User: The target is 5-formyltetrahydrofolate cyclo-ligase from Nitrospina gracilis: MHSKAVIRKKILAHRRTLDPETLKALSGRITETVLKLDAFRRAGTMLIYLSIPGEVETDGLVSAALDAGKRVCVPVIDSRRGELTAMHLPGWDIEFQTGPFGIREPEYRSQKRVPPEEIDLVLLPGLAFDRKGGRIGYGKGYFDRFLDRLNDRAGRIALAFDFQIHDTLPQSPLDRRVHKIITEKEIIHC

The starting minibinder is: MKTEKEEFEEMLELFLMSLPDEEAKKFKKKLKKEDKENGIFDGGNPEAFSKIFSYIKRYLALR

Structure prediction before any mutation:
């Protein structure tokens, strides 16, 4: 079994070979599937990551959730606490910081913090996943610690392209699993 | 136990691999310019180093 570091590098190298227009089309298929999920329809409060190039694109999901009247949150870093936390996104008309190279970064405002226990559904990114819900991100455990703070009924759904799915991933006791993985080809029930 | 510099170098590698080729090249050039002007890697400007490292940490933490 390869280490997490080797797997991260292999996935990132493969991702760089893929046509961005193809990934955009596959993201559209994943979005269509998510919009039909009972978990999506039932959720009143959702955390949805803001995608970067090479990830499953989420702008359409964020817009659809807002249009359906849901309370949408996005992950941000609370630098004072060194934690990933949820911040309410009331609409696209907010102040974003554009970091170097055009990457969106909403400015954390503690008055917009949403307690994790109020979240019904989390849509997660990652670099690699297995069919038992194992997830490899960039390390340091930010999402894993955040997932520990959700109430027990909150759904944890990963969005991934099919090439990110592995048979088995290395996992440690502190790693947290997802409940479902949605790809352009299938719904994986973990 | 990893030093702060070793941690930065590991995270920088992952950060650069996560970017499209053109953006990675632009960041490398910008970083070389900042290091030349401000001495980021030699401890000459700890504030500049801290800003860049914090950005990379936030970027990767949200993935």

Reply: All structures and binding effects discussed here are computed, not measured.

User: What happens with E4D, D21P, E22K and Y55H?

Reply: The step is predicted to be neutral, so the starting design remains the incumbent. Binder positions 4 and 22 make no lasting contact either way. Pro21 trades a salt bridge to target Arg16 for simple packing, while His55 still touches target Pro100 but loses tyrosine's hydrogen bond to its backbone.

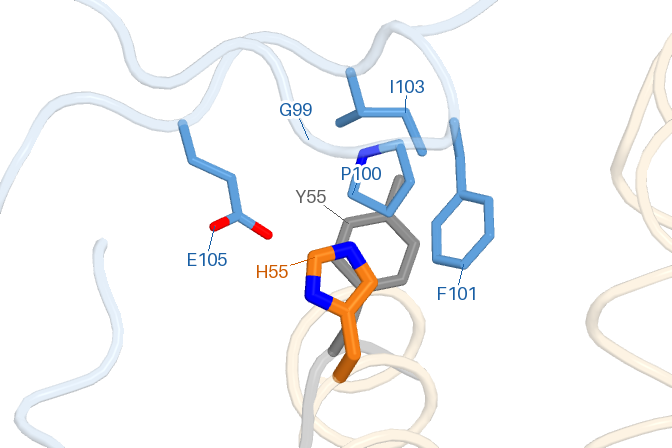
Y55H near target Gly99, Pro100 and Phe101, with the old side chain gray, the new one orange and target residues blue. Dashes in these pictures mark polar contacts in a single prediction; a bond that most other predictions lack is treated as absent in the text.

User: And E7M, E37K, I52F and L62A?

Reply: Predicted affinity is lower. Binder Leu62, ending the third helix, nestles among target Pro75, Val76, Ile77 and Leu84, a hydrophobic pocket that alanine only grazes. Met7 also gives up a salt bridge to target Lys140. These losses may outweigh binder Phe52 reaching target Phe101.

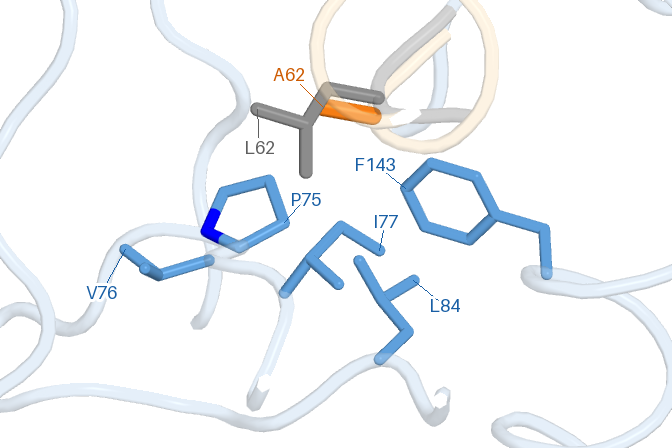
L62A beside target Pro75, Val76, Ile77 and Leu84.

User: What about E13L with L60I?

Reply: This pair is expected to hurt. Binder Glu13, in the first helix, forms a salt bridge with target Lys9, which leucine cannot do. Ile60 keeps the contact with target Tyr138, though its branched shape suits a helix less well. Either could contribute.

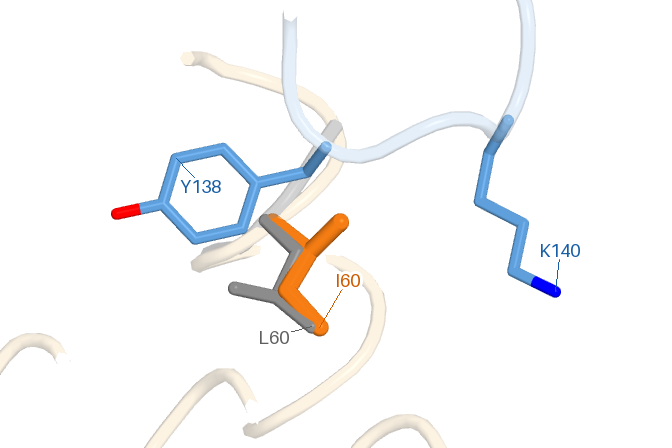
L60I with target Tyr138 and Lys140.

User: How do M17E and E23P fare?

Reply: The modelled interface deteriorates. Binder Met17 lies against target Lys9 and Leu12, whereas charged Glu17 retains only the backbone hydrogen bond to target Arg16. Pro23 lets go of target Phe101, and the binder's salt bridges from Glu7 and Glu13 disappear too.

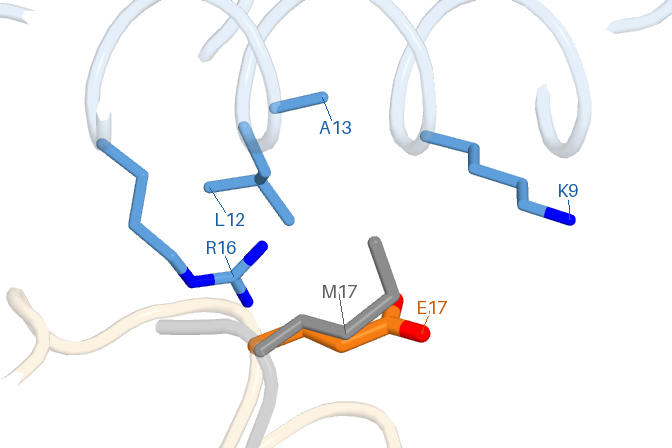
M17E near target Lys9, Leu12 and Arg16.

User: Suppose M17E comes with L14M, R58F and L62W?

Reply: That is a far poorer predicted binder, with no reliable pose from which to read new contacts. Phenylalanine cannot reproduce binder Arg58's salt bridge to target Glu105, and tryptophan may overfill the pocket that holds Leu62, but both explanations are guesses.

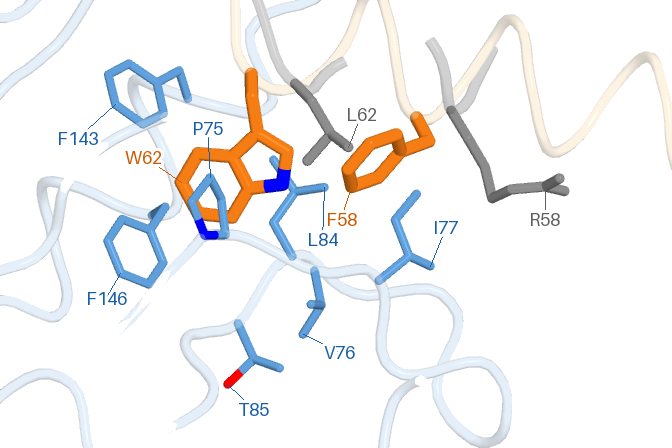
L62W and R58F around target Pro75, Val76, Ile77 and Leu84.

User: What do L60F and L62Y do?

Reply: They are predicted to be deleterious. Binder Tyr62 gains hydrogen bonds to target Glu105 and the Ile77 backbone, but loses leucine's contact with target Leu84. Phe60 stays against target Tyr138, while binder Leu14 leaves it. The larger rings may disturb the surrounding fit.

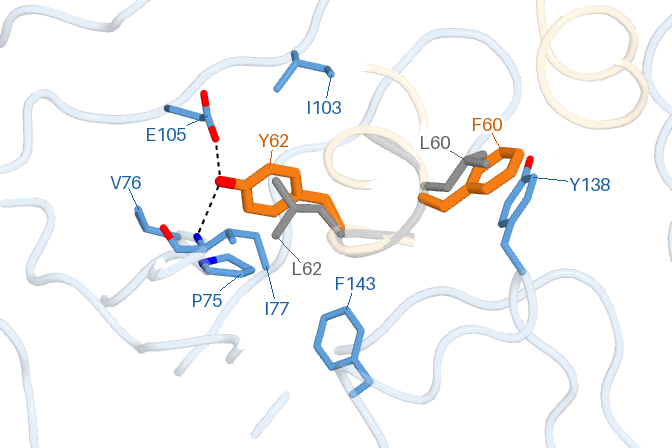
L62Y and L60F with target Ile77, Glu105 and Tyr138.

User: And S18V with E23V?

Reply: The result is a poorer predicted binder. Val18 preserves the backbone hydrogen bond to target Arg15 and the contact with target Tyr138, and Val23 still meets target Phe101. Binder Leu14 slips off target Arg8, but the contacts offer no clear explanation.

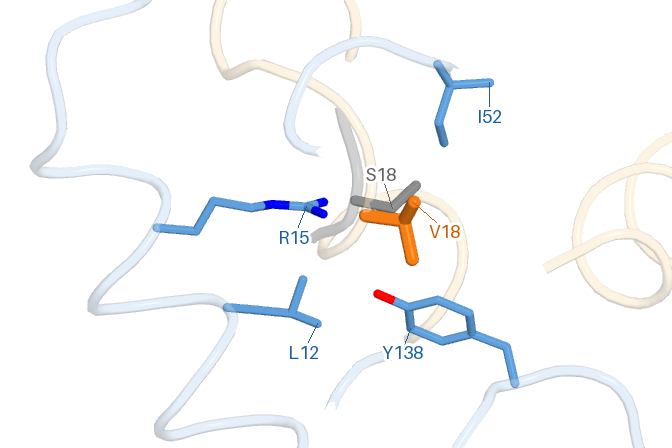
S18V beside target Arg15 and Tyr138.

User: How about K30H and L60V?

Reply: Predicted affinity drops. His30 loses an already faint contact with target Pro100 and Phe101, while Val60 touches target Tyr138 and Lys140. That lysine switches salt-bridge partners from binder Glu7 to Glu10 and now has binder Lys2 nearby, possibly repelling it.

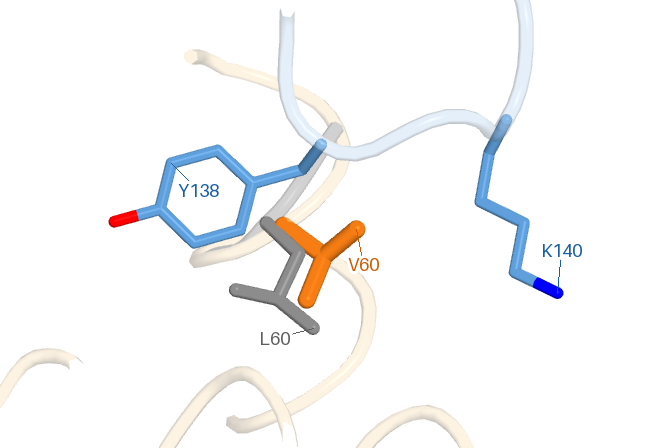
L60V with target Tyr138 and Lys140.

User: What comes of L14V and L62I?

Reply: They are expected to hurt, so the starting design is still the incumbent. The shorter Val14 keeps target Tyr138 but loses Arg8. Ile62 misses target Leu84, suggesting that this pocket is sensitive to shape as well as hydrophobicity.

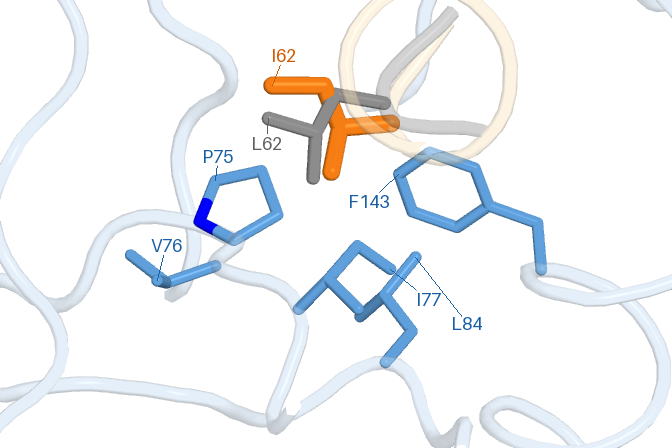
L62I among target Pro75, Val76, Ile77 and Leu84.

User: And M11D with D21E?

Reply: The modelled interface improves, and both changes enter the new incumbent. Binder Met11 only brushes target Lys140, but Asp11 forms a salt bridge with it, and binder Leu60 now touches it too. Glu21 loses the salt bridge to target Arg16, so position 11 is the likelier source of the gain, though it is not tested alone.

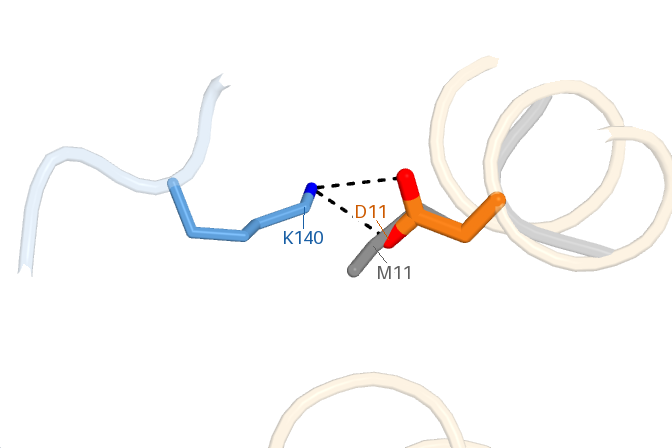
M11D beside target Lys140.

User: What about E13D, L16F, I52A and R63V?

Reply: Predicted affinity is much lower. The binder's terminal Arg63 forms a salt bridge with target Glu55 and hydrogen bonds with target Leu50 and Arg135. Valine keeps only nonpolar contacts with target Ile52 and Tyr138. Since Asp13 and Phe16 preserve their interactions and binder position 52 has none to lose, the arginine is the main suspect.

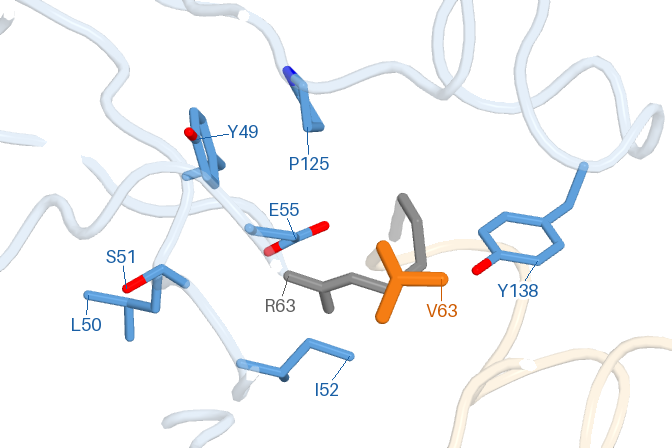
R63V near target Leu50, Ile52, Glu55 and Tyr138.

User: How do F15L, S18A, E21K and Y59V turn out?

Reply: They give a better predicted binder, which becomes the incumbent. Leu15 settles against target Ile103, which phenylalanine hardly reaches, and binder Leu19 joins it. Val59 keeps that contact while releasing target Ile52. Ala18 retains serine's interactions, and Lys21 only skims target Arg16. Smaller side chains may let the binder close around target Ile103, but no single change can be credited.

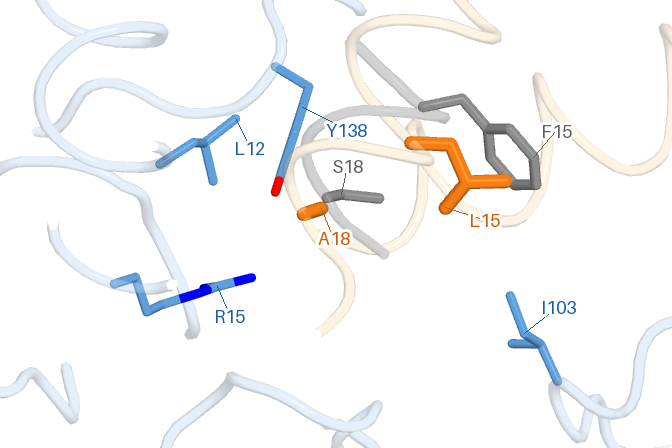
S18A and F15L with target Arg15, Ile103 and Tyr138.

User: And K30L with A61P?

Reply: The modelled interface deteriorates sharply. Leu30 adds contact with target Pro100, but Pro61 loses alanine's contact with target Lys140, and binder Leu15, Leu19 and Phe27 all leave target Ile103. Proline lacks a backbone NH and may distort the helix just before binder Leu62 and Arg63.

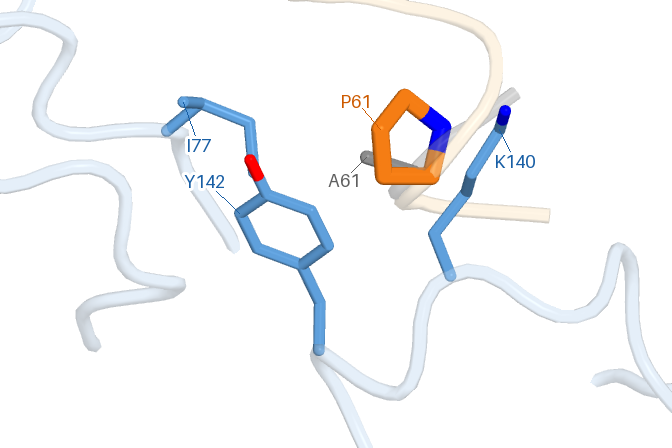
A61P beside target Ile77, Lys140 and Tyr142.

User: What if K30L comes with L14T, L60I and R63L?

Reply: This step is predicted to be strongly deleterious. Thr14 gains a hydrogen bond to target Tyr138 and Leu30 stays on target Phe101, but Ile60 only grazes target Tyr138 and Lys140. Leu63 makes a backbone hydrogen bond with target Tyr138 yet forfeits arginine's polar network, plausibly the larger cost.

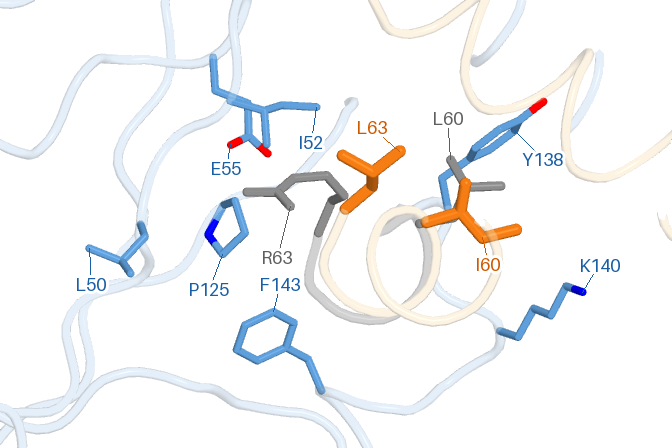
R63L and L60I near target Leu50, Glu55, Tyr138 and Lys140.

User: And E34M, Y55V, V59F and R63W?

Reply: These are expected to hurt badly. Met34 shifts from target Pro100 to Phe101, Phe59 stays on target Ile103, and Val55 loses the hydrogen bond to that residue's backbone. Trp63 makes nonpolar contacts but cannot pair with target Glu55. Every Arg63 replacement accompanies a large predicted loss, although always alongside other changes.

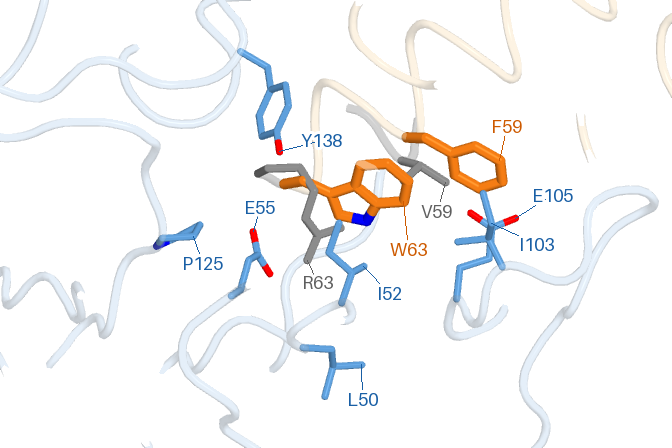
R63W and V59F with target Ile52, Glu55, Ile103 and Tyr138.

User: Which design is best overall?

Reply: The incumbent, carrying M11D, F15L, S18A, D21K and Y59V, is a better predicted binder than the start, with a confidently modelled interface: MKTEKEEFEEDLELLLMALPKEEAKKFKKKLKKEDKENGIFDGGNPEAFSKIFSYIKRVLALR

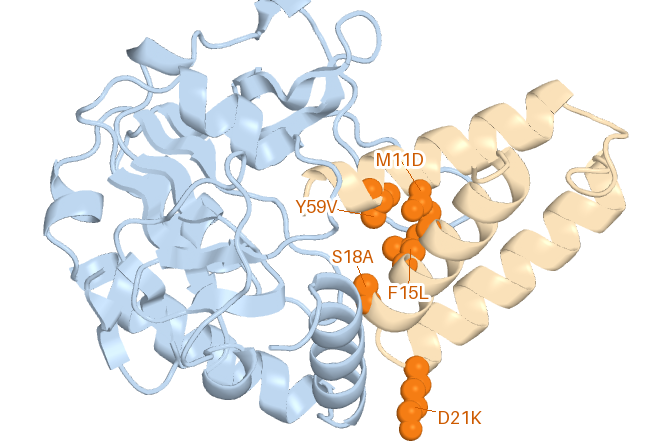
The final complex, with the target pale blue, the binder pale orange and changed side chains as orange spheres.

User: What does this target want from a binder?

Reply: The predictions favor a C-terminal anchor, with Arg63 pairing with target Glu55 and Leu62 filling the pocket of target Pro75, Val76, Ile77 and Leu84. Nearby, they favor Leu60 against target Tyr138, a small Ala61, and Arg58 opposite target Glu105.

On the binder's first helix, they favor acids at 11 and 13 for target Lys140 and Lys9, methionine at 17 against target Leu12, and a small residue at 18. Modest aliphatic side chains at binder positions 15, 19 and 59 suit target Ile103, while binder Phe27 and Tyr55 cover target Phe101.

They argue against hydrophobic replacements at 63, reshaping leucines 60 and 62, glutamate at 17 and proline at 61. Because every step combines changes, each preference is an inference.